# Design review: a minibinder against a MoaD/ThiS family protein

A phenylalanine on a β-strand marks this site on the target, a MoaD/ThiS family protein from Thermodesulfobacteriota. With a second phenylalanine it forms a nonpolar patch, bordered by two arginines and a helix bearing a tryptophan. All complexes described here were modelled, and the binding outcomes were predicted from them rather than measured.

Target sequence: MNPDPNTTIRMFGVLYTLRRQSGLPPTARVFIPPEGRHCLDIAREVRLPVDKIEGVFINHTAYPPDRIIMPGDRVAFIPTGVPGSDWLSYSLRKNQESRH

Starting binder, 84 residues: DRRYRAKAVVLLPDGRRLPGVSADVSVRQTSPTRLRVTARLRINGRVVASKTVDVPRNPAGRGLVNLEIEADGELYDVFVMVRR

That central phenylalanine, target F57, lay against binder L64, N66 and F79. The binder's fifth strand paired with the target backbone, L64 bonding to target A62 and N66 to target H60. Binder E68 and D77 formed salt bridges with target R10, and E68 also reached target R74. All mutations below were made in the binder.

## 1. V9->F, L64->Q and V65->G

The variant combining V9->F, L64->Q and V65->G lost predicted affinity. F9 found contacts with target G84 and W87. Q64 kept its backbone bond but left target F57 and L88 for W87 and S91, while G65 gave up packing against target H60. Lost nonpolar contact and a more flexible strand were plausible costs, though no mutation was isolated.

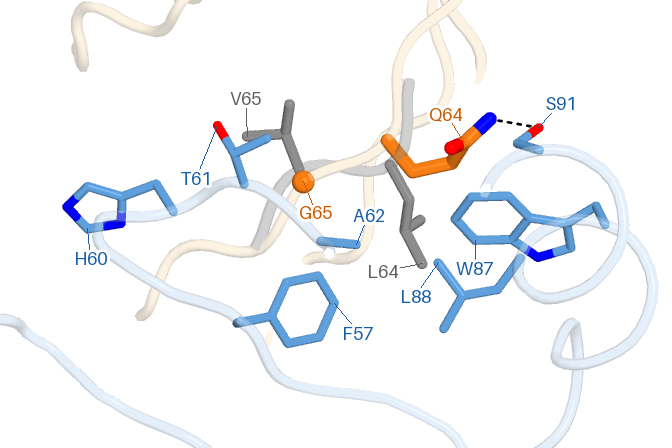
L64->Q and V65->G near target F57, H60, W87 and S91, with old side chains gray, new ones orange and target residues blue. These views use one predicted model apiece and draw its polar contacts as dashes; some don't hold up in repeat predictions, and the text doesn't count them.

## 2. P56->S

Against the target, the P56->S form was predicted to perform on a par with the best design so far, still the starting sequence. Proline and serine alike only grazed target T61 and Y63 from the fourth strand. Binder D77 lost its salt bridge to target R10 without evident cost.

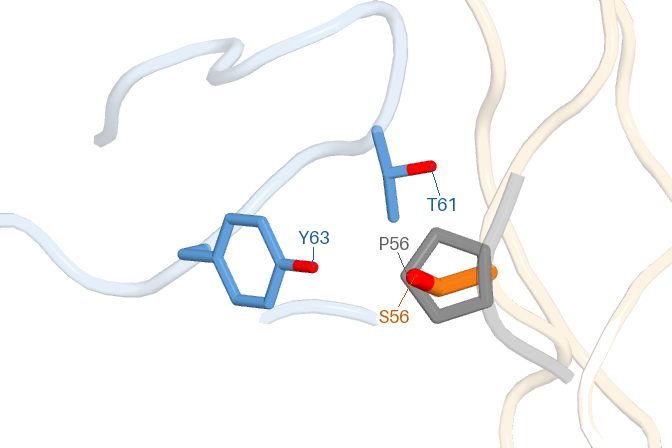
P56->S beside target T61 and Y63.

## 3. D14->W

For D14->W, the prediction was likely no change in binding. Tryptophan rested against target Y16 from this loop, as aspartate had, and binder V9 picked up target P83. The large ring found no additional partner.

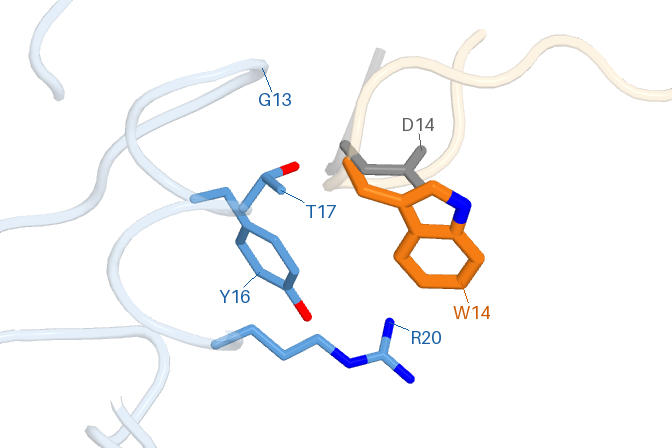
D14->W with target G13, Y16, T17 and R20.

## 4. D14->I

The computed effect of D14->I on binding was neutral. Isoleucine also lay against target Y16. Elsewhere, contacts formed with target V82, P83 and G84, while binder L64 left target L88. With acidic, aromatic and branched residues faring alike, position 14 appeared tolerant.

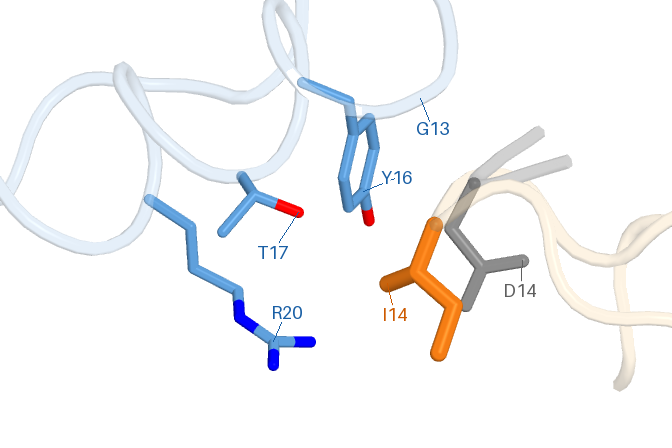
D14->I with target G13, Y16, T17 and R20.

## 5. L75->W

For L75->W, the predicted call was no difference. Leucine on the sixth strand had only brushed target R10, and tryptophan made no lasting contact, suggesting that this position lay outside the working interface.

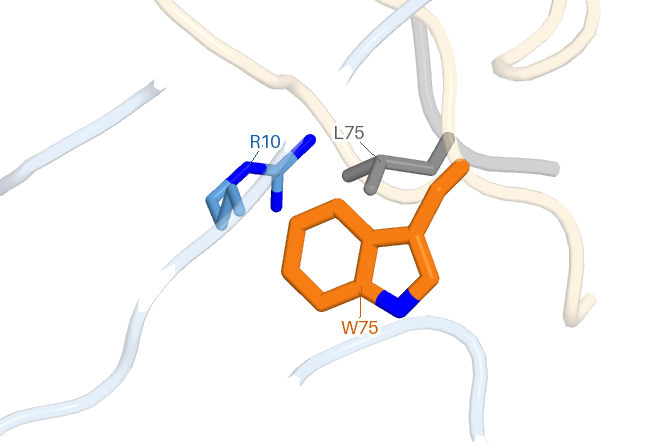
L75->W and target R10.

## 6. F79->D

F79->D yielded a binder expected to grip the target less firmly. Phenylalanine on the sixth strand had packed against target F12 and F57, whereas aspartate scarcely reached F57. Placing a charge beside these rings probably compounded the lost packing, since a carboxylate prefers water or polar partners.

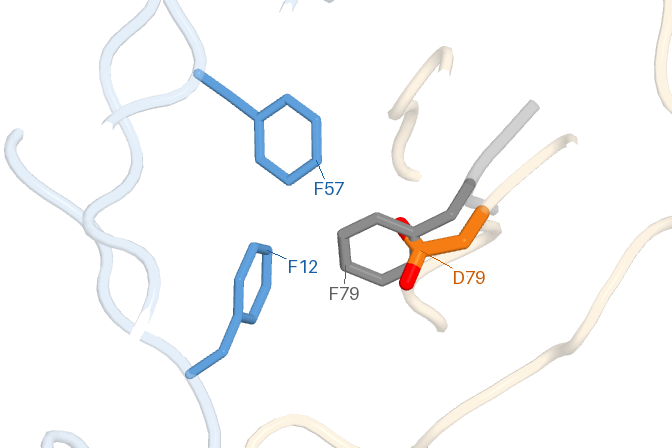
F79->D opposite target F12 and F57.

## 7. P13->A

The P13->A variant kept its predicted affinity. Alanine in this loop still touched target Y16 but lost the backbone hydrogen bond to target G13. New backbone bonds from binder G63 and V82 to target W87, and contact between binder V55 and target H60, may have compensated.

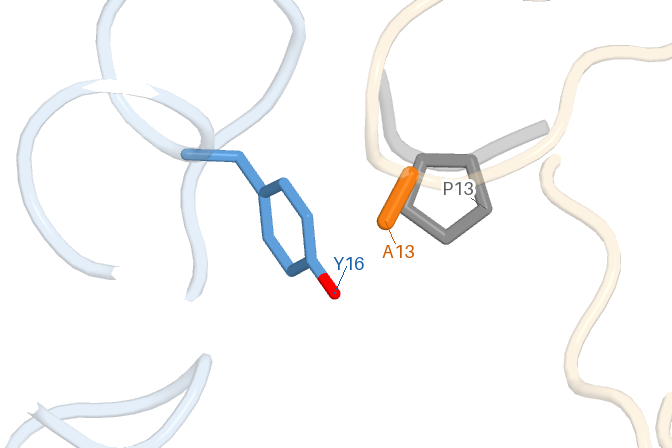
P13->A beside target Y16.

## 8. N66->S

The N66->S form performed on a par with the best design so far in the predictions. Serine retained contact with target F57 and the backbone bonds to target H60, while losing target F12 and the hydrogen bond to target R74. Binder K51 also came near that like-charged arginine. The asparagine's amide seemed dispensable.

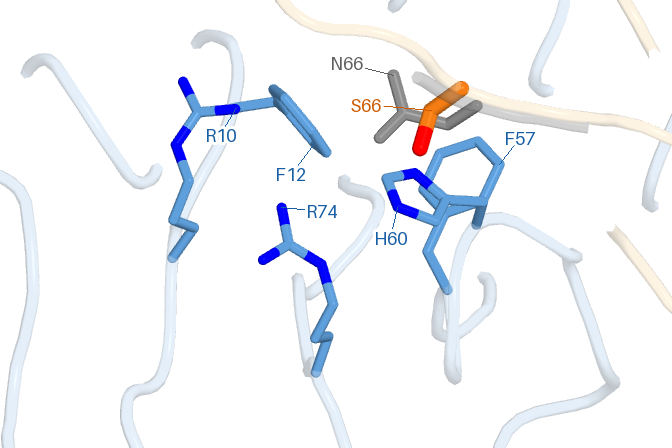
N66->S among target F12, F57, H60 and R74.

## 9. P13->W

For P13->W, the prediction was likely worse binding. Tryptophan kept target Y16 and reached target P26, but the backbone bond to target G13 disappeared. Alanine had lost that bond without penalty, so the ring's bulk was the more likely problem.

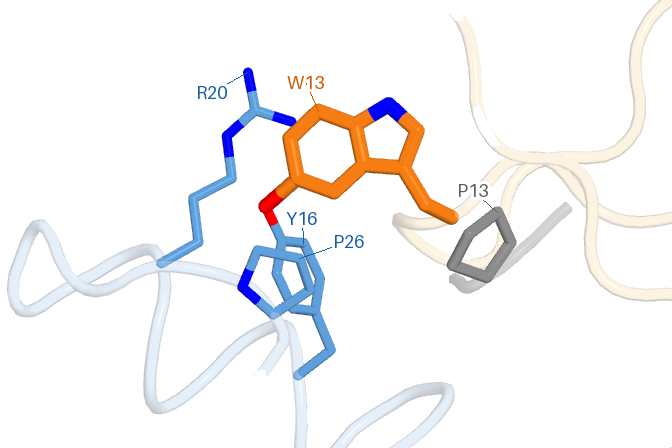
P13->W with target Y16, R20 and P26.

## 10. N66->R

The modelled effect of N66->R on binding was neutral. Arginine preserved packing with target F12 and F57 and the backbone bonds to target H60. Binder D77 lost its contacts with target R10 and F12, again suggesting that its salt bridge was not essential.

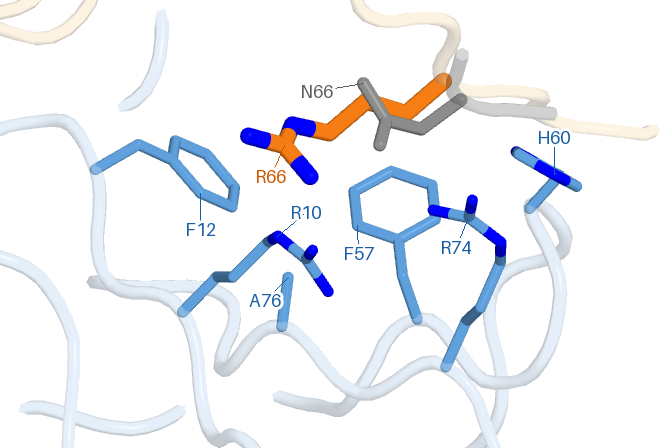
N66->R among target R10, F12, F57 and H60.

## 11. V55->G

For V55->G, the predicted call was worse. Valine had only skimmed target N59, H60 and T61, and glycine skimmed T61 alone, while contacts with target T61 and G84 formed elsewhere. These changes did not explain the loss. Glycine may have loosened the fourth strand, where valine's branched shape is well suited.

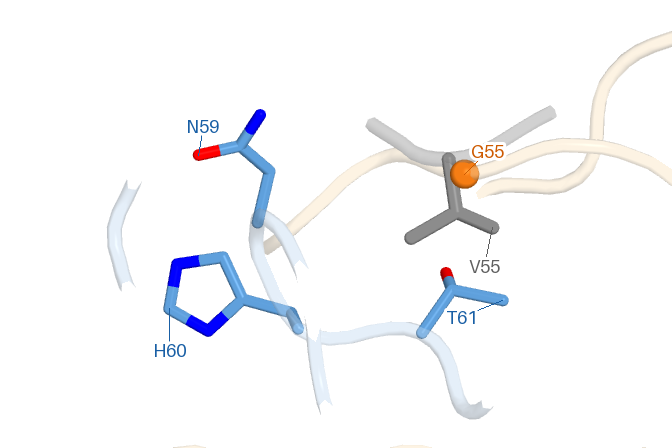
V55->G near target N59, H60 and T61.

## 12. N58->P

N58->P yielded a binder predicted to grip more firmly, and it replaced the starting sequence as the best design so far. Asparagine had brushed target K94 and N95, and proline had no stable contact, although binder V9 gained target P83. That contact had also appeared in neutral variants, so the contacts offered little explanation. Proline may have stiffened its loop in a useful shape.

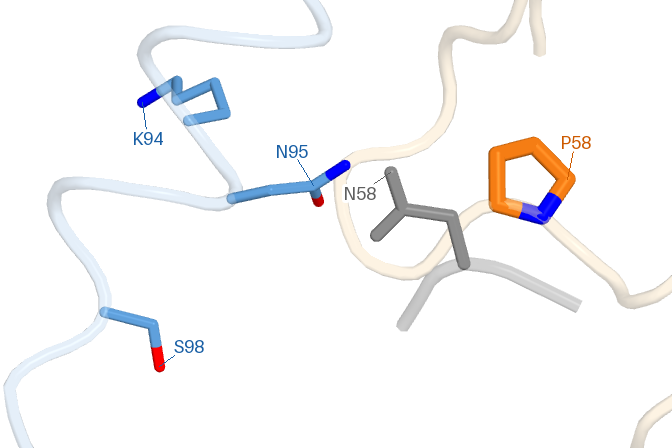
N58->P with target K94, N95 and S98.

## 13. N66->L

The N66->L variant gained predicted affinity and was carried forward with P58. Leucine kept target F57 and the backbone bonds to target H60, while both this position and binder D77 lost target F12. No new contact accounted for the gain. A medium-sized nonpolar side chain plausibly suited the F57 ring better than asparagine, serine or arginine had.

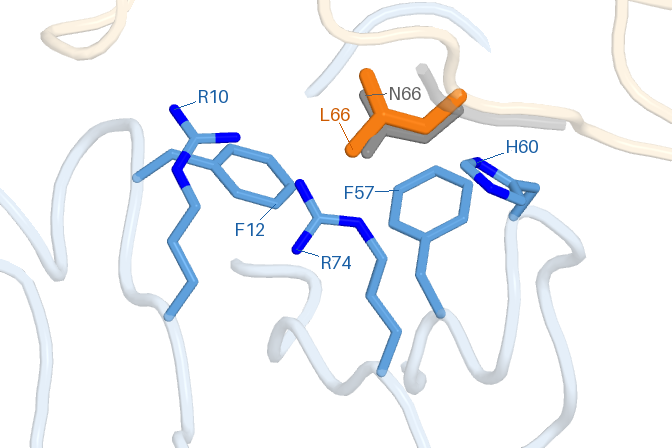
N66->L among target F12, F57, H60 and R74.

## 14. L64->M

The L64->M form was predicted to perform worse than the best design so far. Methionine kept target F57 and the strand pairing, but traded packing with target A62 and G84 for W87 and L88. Binder M81 also lost target G84, while contacts with target N95 and F12 appeared elsewhere. This mixed exchange gave no clear reason for the decline.

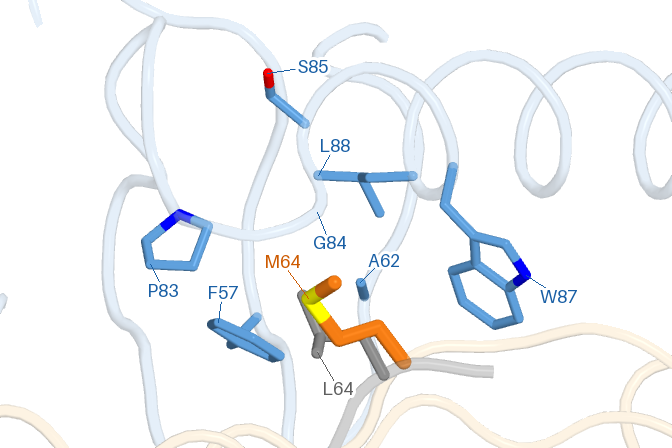
L64->M amid target F57, A62, G84, W87 and L88.

## 15. P13->Y

For P13->Y, the prediction was likely weaker binding. Tyrosine stayed against target Y16 but lost the backbone bond to target G13, while binder L66 gained target F12. Set beside the tryptophan and alanine results, this suggested a loop position that accepted small residues more readily than aromatic ones.

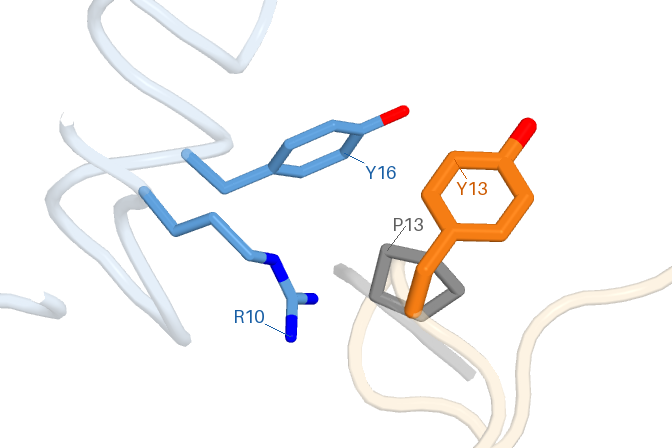
P13->Y with target R10 and Y16.

## 16. L66->Y

The computed effect of L66->Y on binding was a large reduction. Tyrosine kept leucine's contacts and added target F12 and A76. However, binder L64 lost both its backbone bond and its packing with target A62, and binder V9 left target P83. The ring probably wedged the paired strands apart, costing more than its own contacts supplied.

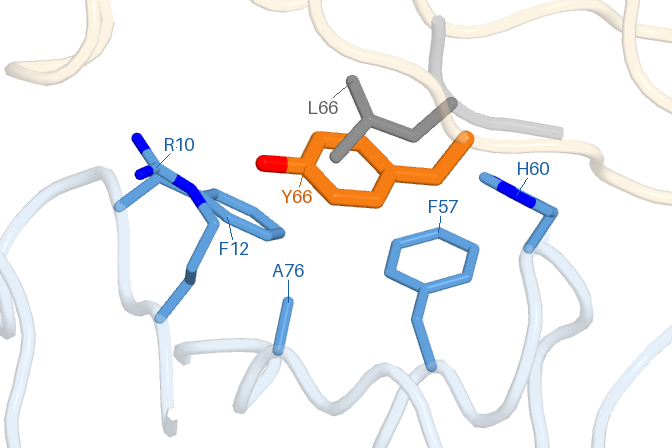
L66->Y among target F12, F57, H60 and A76.

## 17. R62->V, L64->M and F79->I

For R62->V, L64->M and F79->I together, the predicted call was better, and all three were carried forward. On the fifth strand, V62 kept arginine's contacts with target W87 and Y90, added target S91 and K94, and bonded through its backbone to target N95, which binder A60 now also touched. M64 lay against target F57, G84, W87 and L88 with the strand pairing intact. I79 largely gave up phenylalanine's packing with target F12, F57 and V82.

A closer fit along the target helix may have outweighed that loss. Since L64->M alone had fared worse, the gain seemed to need one or both companions, whose roles were not separated.

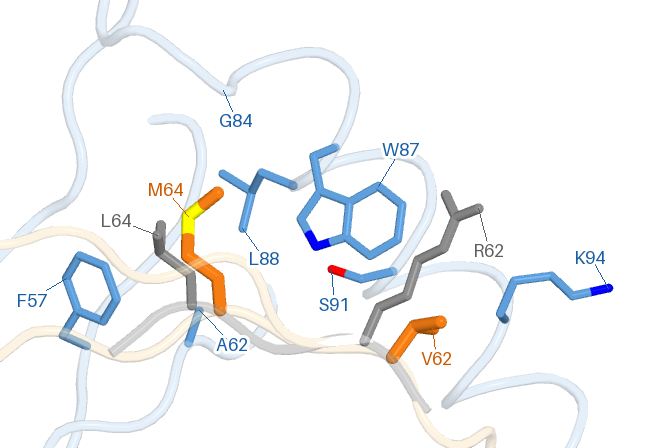
L64->M and R62->V with target F57, W87, L88, S91 and K94.

## 18. G15->A, A60->E and V65->R

G15->A, A60->E and V65->R yielded a binder expected to grip far less firmly. In the loops, A15 gained target T17, but E60 lost alanine's packing with target K94 and N95 and its backbone bond to N95. R65 still lay against target H60. The whole binder shifted on the target, and P13 lost its bond to target G13. Detachment from the helix was a plausible cause, but no single mutation could be blamed.

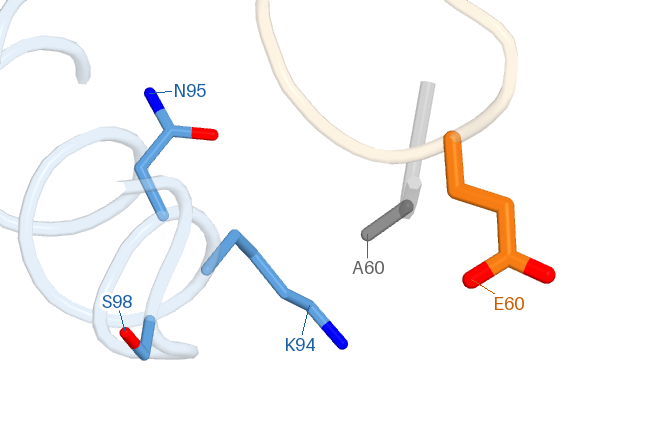
A60->E with target K94, N95 and S98.

## 19. V9->W, A60->T and G61->N

The variant carrying V9->W, A60->T and G61->N lost predicted affinity. W9 on the first strand added target G84 to P83, and N61 lost glycine's faint touch on target N95. T60 bonded to target S91 but gave up target K94 and the backbone bond to N95. Binder V62 lost target Y90, S91 and K94, although binder I79 gained target F57 and V82. Together, the mutations may have disturbed the fit against the helix.

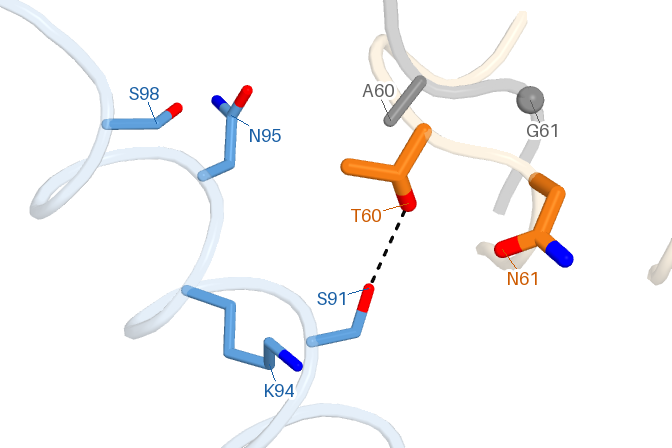
A60->T and G61->N near target S91, K94, N95 and S98.

## What this target wants from a binder

The best design overall was variant 17, predicted to bind far better than the start. It carried N58->P, R62->V, L64->M, N66->L and F79->I.

Final sequence: DRRYRAKAVVLLPDGRRLPGVSADVSVRQTSPTRLRVTARLRINGRVVASKTVDVPRPPAGVGMVLLEIEADGELYDVIVMVRR

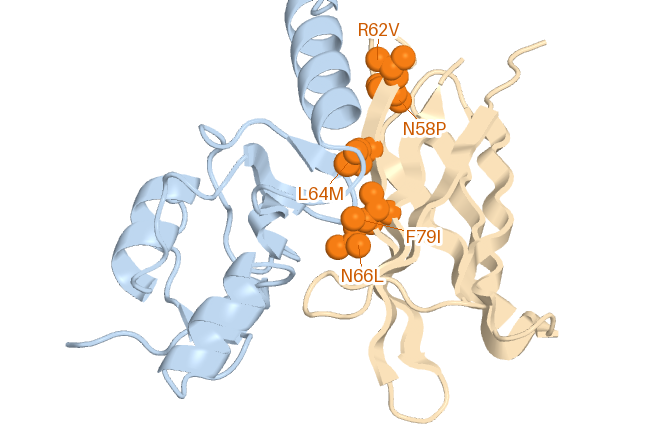
The final complex, with the target pale blue, the binder pale orange and side chains that differ from the start as orange spheres.

The predictions favored a binder strand paired with target H60 and A62, with nonpolar side chains at binder positions 64 and 66 covering target F57. Leucine was the best residue tried at 66, where tyrosine appeared too bulky. Methionine at 64 was favored only in the company of V62 and I79.

Along the target helix from W87 to N95, the favored design used compact residues, binder A60 and V62, with P58 possibly steadying the loop. Binder position 13 suited proline or alanine beside target Y16, while positions 14, 56 and 75 tolerated the changes tried. Binder E68 retained salt bridges to target R10 and R74, though it was never mutated.

The predictions argued against aromatic residues at binder position 13, aspartate at 79 and glycine at 55. Less directly, since other mutations came with them, they also disfavored glycine at 65 and larger polar residues at 60. Above all, they favored nonpolar side chains that fitted without disturbing the strand pairing or the contact with the helix.